Substitutions in a nanobody modelled against a bacterial DUF4872 domain-containing protein

The starting design is a 126-residue nanobody that sits against a helical surface of a bacterial DUF4872 domain-containing protein, chiefly through its CDR1 and CDR2 loops. All structures here are modelled, so every effect on binding is a prediction rather than a measurement.

Target sequence: MADTRQQGGLVKTSLESLALARAEKGPMSSKNLYYTLRKPNKMTDIKTAIVTAIRNNAAEYINPPITNIGYKGILKSSTEIVKWFKTSKDIENEFKTCAMLMEKAGTGGALFRNLYRDFLLESYEVLKLEKLKTGYEAFAAIASLWVAVSELFEKVSQTKDFKYIEQASDILKTISEKEKTVMELLAAI

Starting design: QVQLQESGGGLVQAGGSLTLSCAVSGLLLSVNFFGWFRQAPGKEREFVAAINIDGRIRYYTDSVKGRFTISRDNAKNTVFLQMNSLKPEDTAVYYCAAFGASVRKLRKKVGGSAYWGQGTQVTVSS

The predicted pose of the binder on its target:
Amino acid sequence: MADTRQQGGLVKTSLESLALARAEKGPMSSKNLYYTLRKPNKMTDIKTAIVTAIRNNAAEYINPPITNIGYKGILKSSTEIVKWFKTSKDIENEFKTCAMLMEKAGTGGALFRNLYRDFLLESYEVLKLEKLKTGYEAFAAIASLWVAVSELFEKVSQTKDFKYIEQASDILKTISEKEKTVMELLAAI
Amino acid sequence: QVQLQESGGGLVQAGGSLTLSCAVSGLLLSVNFFGWFRQAPGKEREFVAAINIDGRIRYYTDSVKGRFTISRDNAKNTVFLQMNSLKPEDTAVYYCAAFGASVRKLRKKVGGSAYWGQGTQVTVSS
């Protein structure tokens, strides 16, 4: 515990600032993370706050107040990008912009999945619950899939080849299934 | 916990064929790829082939292109390596693997979350 605070503090401070800017209304709300880590009085309070934050975040992701966000929105996107490709009048610019926005604009792509992976890893070191280890390993794999989707959109922009949209669509379906399953697992901790 | 069990190895004459199977069980949340690696006596384990989890992207090391085919039966949770035109140089222990990293990153080094089978021996006689 002696030096994990200093490493975790630097990473957490940077990630906390980025999460507040990007996840203000999402199921990974920085308010739950911020509350958990801002005012720990003792280790038992910290453990309880972590569990509560993870459960609440997962429950909100699975059953959001708005339809077609979260994993259902990802699944819908897998069909919508195919329609978009077929109807677009400017594939090069539209898909280049989409790839850039997915990487940089905080739409919940790889950046947020990597931030949540890091939070789950730290939570595992504190709580030693095996579902948290399963969780951070799953989010590492999910983040890689989001990177792959962004790279495929860039290839679509460069080539206008439908096969890259098919590949991106299949990956989005996989992401939807993995995110649903991992959040259900985390809701039950 | 992903568990992998290889089968289908054996002794075969040069020019012959074998099909390796890998039975996959467990929770696949951290797995994006399945692959085959091999280790010849006195050598390091080397990449042979990989397939992504939906089965659409396949990758092969150069020495096996055109001779080996990786495939996956999602309904049976089984990964296959069809090996044709076998050469004595293909003699090795073949390992099934499940991993989350991209094949590009894995080629540089074996890392990240990776699960391995126990291996199955393939021996190609001249």

Numbering is sequential along each chain, and all substitutions are in the binder. In CDR1, the backbones of Leu28, Leu29 and Val31 hydrogen-bond to target Lys178, flanked by side-chain contacts from Leu29, Ser30 and Asn32. In CDR2, Arg56 forms a salt bridge with target Asp170.

The first candidate changes Asp54 to Thr and Ile57 to Leu. Asp54 lies near the like charge of target Asp170, and Ile57 rests on target Gln167. Computed against the starting design, the pair is positive for binding. Thr54 hydrogen-bonds to Asp170, plausibly turning repulsion into attraction, while Leu57 keeps the Gln167 contact. This becomes the template, the best design so far and the basis for further substitutions.

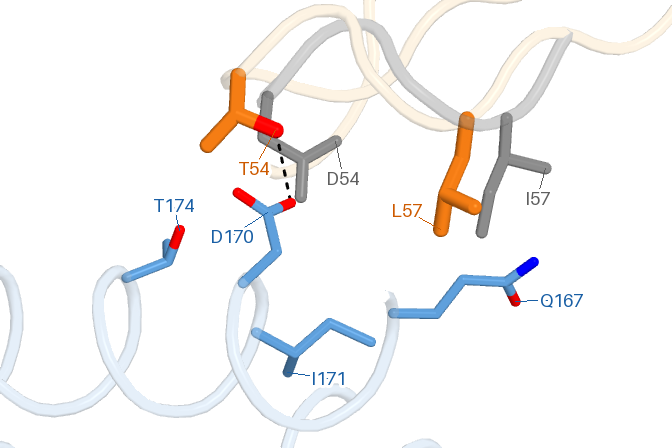
Asp54 to Thr and Ile57 to Leu near target Gln167 and Asp170, with old side chains gray, new ones orange and target residues blue. Dashes in these pictures mark polar contacts in a single prediction; the text follows the consensus of the predictions, so the two can differ.

Next come Leu27 to Val, Leu28 to Ala, Asn32 to Trp and Gly100 to Pro. Leu27 and Gly100 only graze the target, and Leu28 binds through its backbone, but Asn32 lies against target Ala141 and Leu145 and hydrogen-bonds to the Ala141 backbone. In the modelled complex, the variant is strongly affinity-reducing. No reliable pose emerges; tryptophan may be unable to replace the small, polar asparagine.

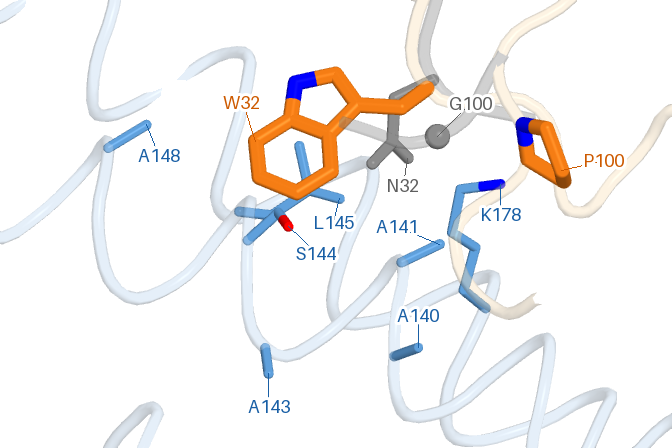
Asn32 to Trp and Gly100 to Pro, overlaid on the template pose near target Ala141 and Ser144.

Another candidate pairs Leu27 to Trp, on the fringe of target Thr134 and Leu185, with Asn32 to Asp, at target Ala141. Together they appear in prediction to disfavor binding heavily. The binder's placement becomes uncertain. Aspartate matches asparagine in size but cannot donate a side-chain hydrogen bond, which may matter here.

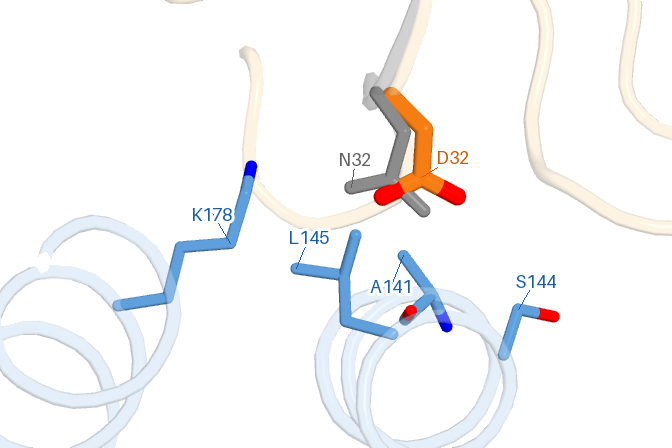
Asn32 to Asp, overlaid on the template pose near target Ala141 and Leu145.

Leu27 to Ile, Leu29 to Tyr and Leu57 to Gly follow. Leu29 nestles among target Ala138, Lys178, Thr181 and Val182, while Leu57 meets Gln167. The predicted outcome is a large loss of binding. Tyr29 shifts toward target Thr134 and Leu185 and loses the backbone bond to Lys178, suggesting that its ring does not fit leucine's site. Gly57 makes no lasting contact, and the bond from Thr54 to target Asp170 disappears.

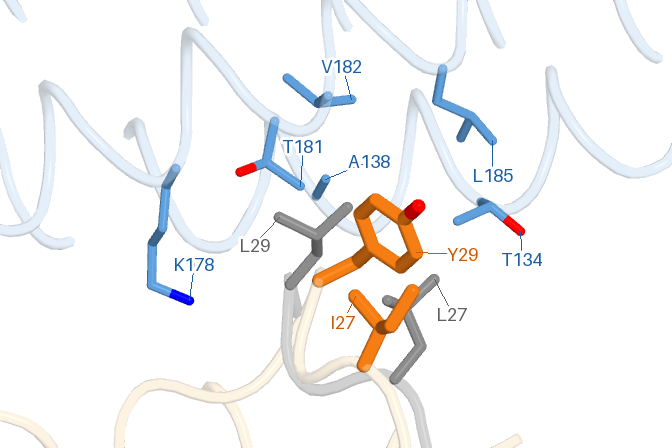
Leu29 to Tyr and Leu27 to Ile near target Thr181, Val182 and Leu185.

Val31 to Asp, Asn52 to Tyr and Tyr115 to Asn involve all three loops. In the template, Val31 bonds to target Lys178, Asn52 hydrogen-bonds to target Asp170, and Tyr115 brushes target Glu137. Assessed against the target, this variant shows a steep loss in predicted affinity. Its contacts cannot be assigned, though tyrosine may be too long to preserve the Asp170 bond.

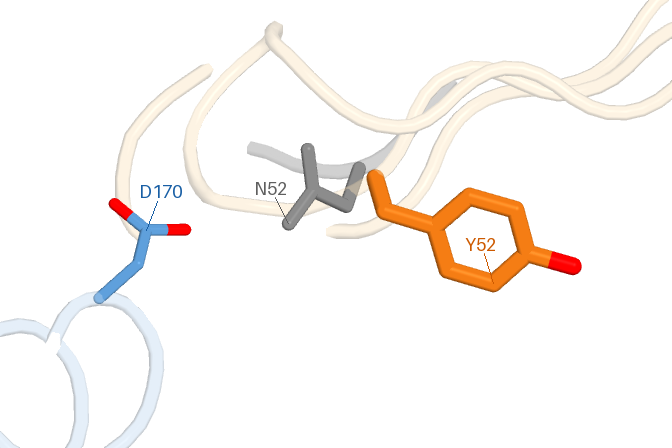
Asn52 to Tyr, overlaid on the template pose near target Asp170.

An aromatic set comprises Leu27 to Phe, Leu29 to Trp, Val31 to Trp and Arg56 to Tyr. Leu29 and Val31 hold target Lys178, and Arg56 lies against target Asp170. Computed against the template, the set is strongly negative for binding. No dependable arrangement results, perhaps because the rings crowd CDR1.

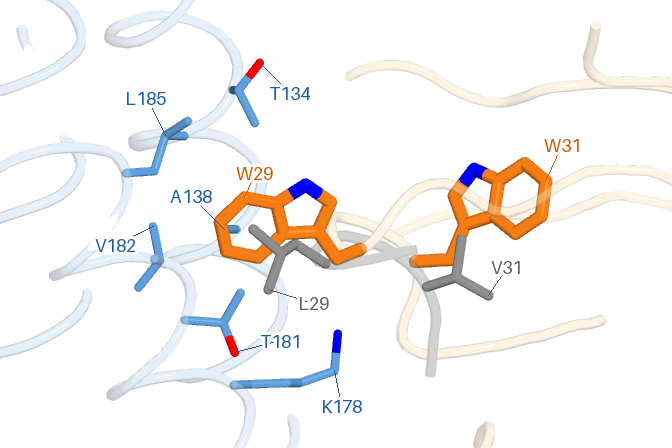
Leu29 to Trp and Val31 to Trp near target Ala138 and Lys178.

The next candidate carries Leu27 to Thr, Asn32 to Phe, Leu57 to His and Ala101 to Leu. Asn32 and Leu57 contact target Ala141 and Gln167, respectively, and Ala101 skims target Ser144. For the modelled complex, this is a sharply affinity-reducing change. The pose is unresolved, and phenylalanine's inability to reproduce the Asn32 hydrogen bond may contribute.

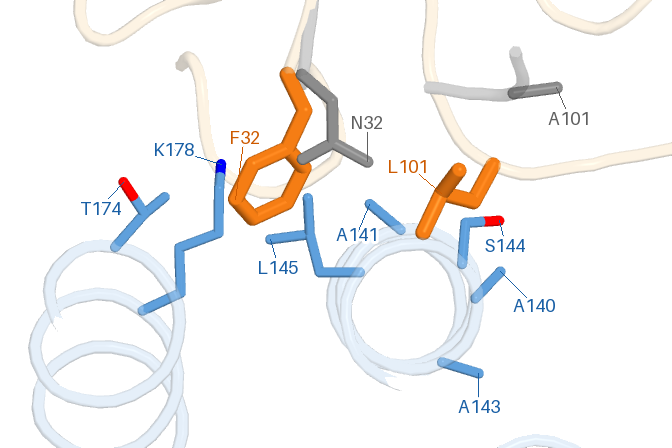
Asn32 to Phe and Ala101 to Leu, overlaid on the template pose near target Ala141 and Ser144.

Within CDR2, Ile53 to Asn, Arg56 to His and Leu57 to Thr alter a faint contact with target Thr174 and closer ones with Asp170 and Gln167. Taken together, they are predicted to disfavor binding. His56 hydrogen-bonds to Asp170, while Asn53 and Thr57 touch the target only lightly. Losing arginine's positive charge beside the aspartate may outweigh the new bond.

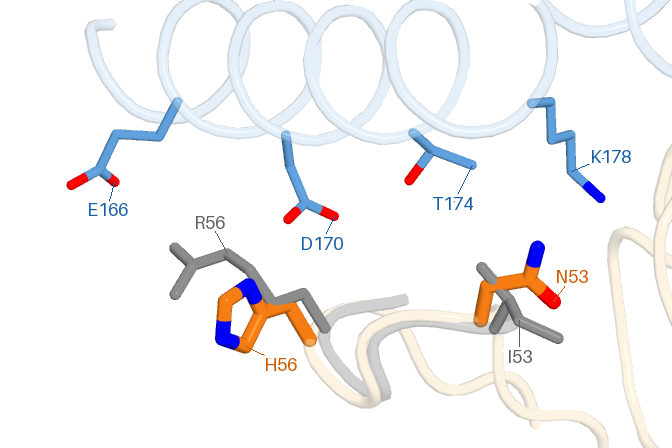
Arg56 to His and Ile53 to Asn near target Asp170 and Thr174.

Ser30 to Tyr, Asn32 to Leu, Leu57 to Ile and Tyr115 to Trp come next. Ser30 and, more loosely, Tyr115 touch target Glu137, while Asn32 and Leu57 meet target Ala141 and Gln167. The computed outcome is a major loss of binding. The nanobody finds no convincing position, possibly because leucine offers asparagine's approximate shape without its polar amide.

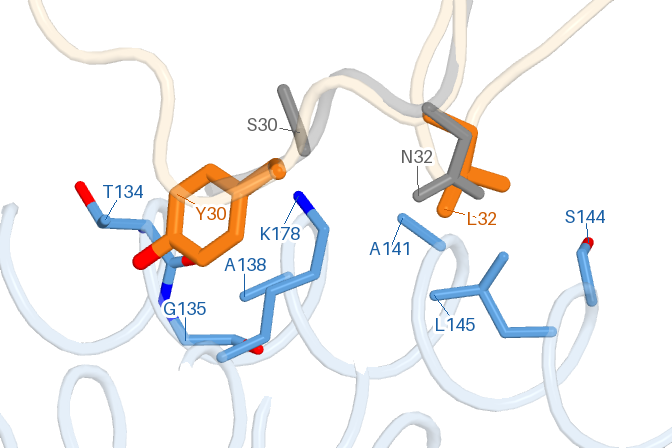
Asn32 to Leu and Ser30 to Tyr, overlaid on the template pose near target Ala138 and Ala141.

A further candidate combines Leu57 to Thr, Ala101 to Asp and Gly112 to Glu. Leu57 rests on target Gln167, Ala101 grazes target Ser144, and Gly112 has no stable partner on the target. Evaluated in complex, the variant shows a gain in predicted affinity. The contacts do not explain it: Thr57 and Asp101 touch only lightly, and Glu112 makes no persistent contact. All three enter the template.

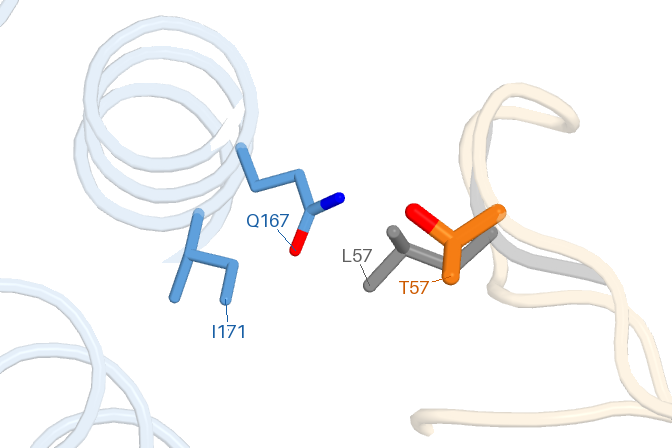
Leu57 to Thr near target Gln167 and Ile171.

Val31 to Arg and Asn32 to Ile replace residues bonded to target Lys178 and Ala141. Computed against the updated template, they are strongly negative for binding. No trustworthy pose is obtained. Arginine may repel Lys178, and isoleucine cannot make the side-chain hydrogen bond.

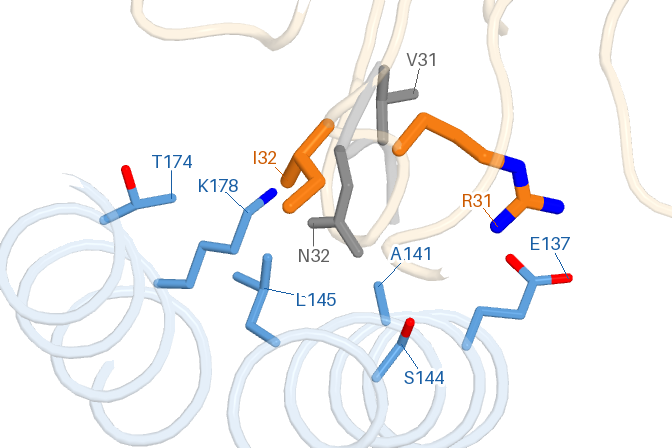
Asn32 to Ile and Val31 to Arg, overlaid on the template pose near target Ala141 and Lys178.

Phe34 to Leu, Asn52 to Ser and Thr57 to Leu follow. Phe34 makes no consistent target contact, Asn52 bonds to target Asp170, and Thr57 brushes target Gln167. In the modelled complex, the change is affinity-reducing. Leu57 now lies against target Gln167 and Ile171, but the shorter Ser52 loses the Asp170 bond, and Leu28 loses its backbone bond to target Lys178. Those bonds seem worth more than the added packing.

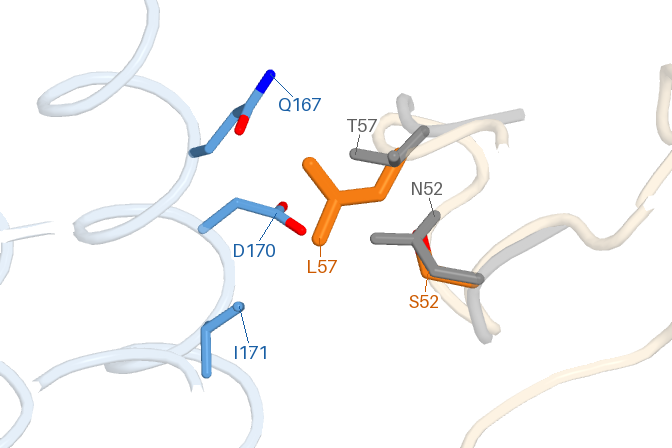
Thr57 to Leu and Asn52 to Ser near target Gln167, Asp170 and Ile171.

Ser30 to Ala and Asn32 to Pro alter contacts with target Glu137, Ala141 and Leu145. As a pair, they are expected to disfavor binding greatly. The binding geometry is undetermined; proline lacks a hydrogen-bond donor and may also distort the loop.

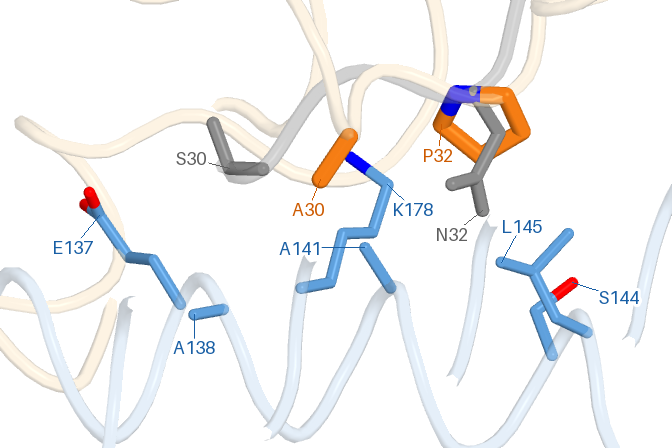
Ser30 to Ala and Asn32 to Pro, overlaid on the template pose near target Glu137 and Ala141.

Ser30 to Met, Val31 to Asp and Asn32 to Phe rewrite the stretch facing target Glu137, Lys178 and Ala141. The outcome is a large predicted loss of binding, with no settled pose. Every candidate so far that replaces Asn32 fares this way, which implicates that residue, although it is never changed alone.

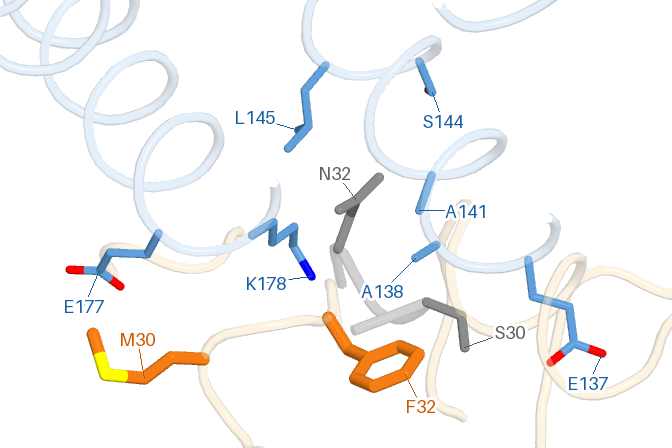
Ser30 to Met and Asn32 to Phe, overlaid on the template pose near target Glu137 and Leu145.

Another set comprises Val31 to Ile, Phe33 to Ala, Ile53 to Leu and Ser102 to Thr. Val31 bonds to target Lys178, Phe33 has no regular target contact, Ile53 skims target Thr174 and Lys178, and Ser102 grazes target Ser144. Assessed against the target, the variant gains predicted affinity. Ile31 retains the backbone bond, Ala33 and Leu53 add no contacts, and Thr102 sits more closely against Ser144. Its extra methyl group may help, though the effect is not isolated. All four are carried forward.

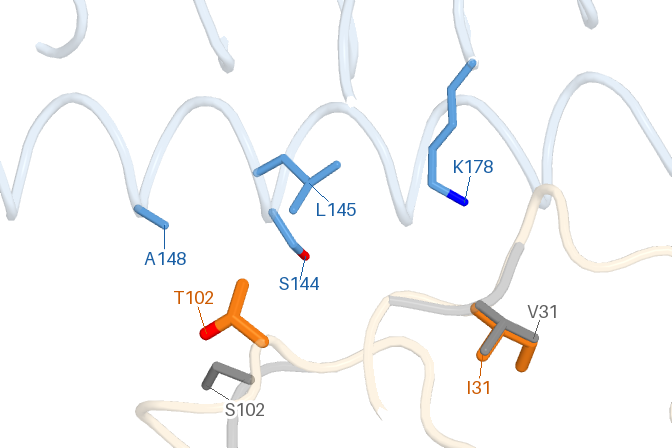
Ser102 to Thr and Val31 to Ile near target Ser144 and Lys178.

Leu29 to Lys, Leu53 to Phe, Arg56 to Gly and Arg104 to His are then combined. Leu29 occupies the patch around target Val182, Leu53 brushes target Thr174, Arg56 forms a salt bridge with target Asp170, and Arg104 leans on target Leu152. Computed against the template, the result is strongly negative for binding. The binder cannot be placed reliably, plausibly because a charge enters a largely nonpolar site while the salt bridge is removed.

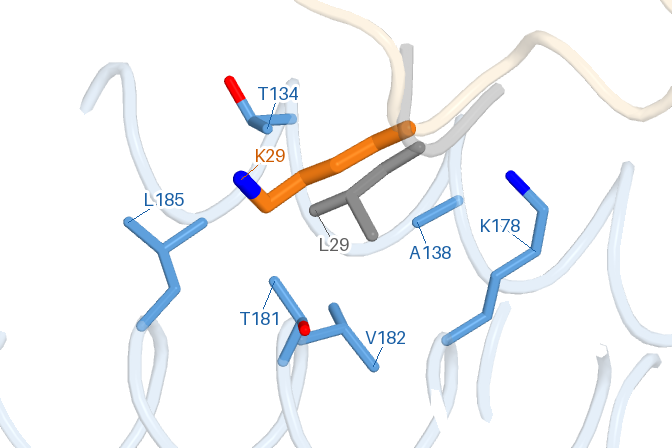
Leu29 to Lys near target Ala138, Lys178 and Val182.

The best design overall carries Val31 to Ile, Phe33 to Ala, Ile53 to Leu, Asp54 to Thr, Ile57 to Thr, Ala101 to Asp, Ser102 to Thr and Gly112 to Glu. Its interface is modelled with confidence, and it is predicted to bind far better than the starting design.

Final design: QVQLQESGGGLVQAGGSLTLSCAVSGLLLSINAFGWFRQAPGKEREFVAAINLTGRTRYYTDSVKGRFTISRDNAKNTVFLQMNSLKPEDTAVYYCAAFGDTVRKLRKKVGESAYWGQGTQVTVSS

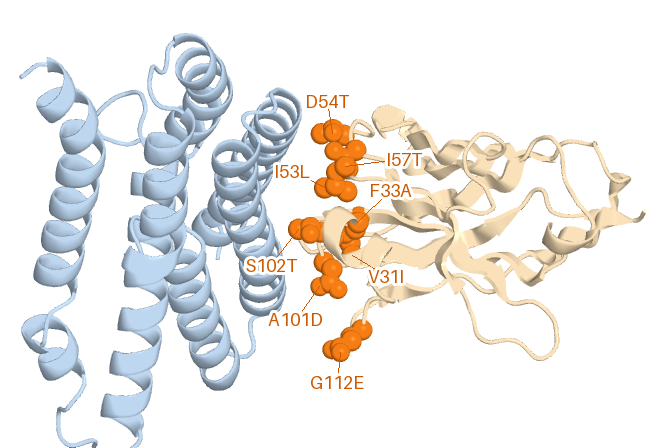
The final complex, with the target pale blue, the binder pale orange and side chains that differ from the start as orange spheres.

The predictions favor a binder whose CDR1 backbone holds target Lys178 from positions 28, 29 and 31. They prefer leucine at 29 for the patch around target Ala138 and Val182, valine or isoleucine at 31, and asparagine at 32 to hydrogen-bond to the backbone of target Ala141. Around target Asp170, they favor neutral hydrogen-bond donors, Asn52 and Thr54, alongside the positive Arg56. In CDR3, Thr102 and Arg104 add packing against target Ser144 and Leu152, whereas close packing at CDR2 position 57 seems dispensable. Because substitutions always come in groups, each preference is an inference. On that basis, the predictions argue against replacing Asn32, placing aromatic or charged side chains at 29 or 31, and setting an acidic residue beside target Asp170.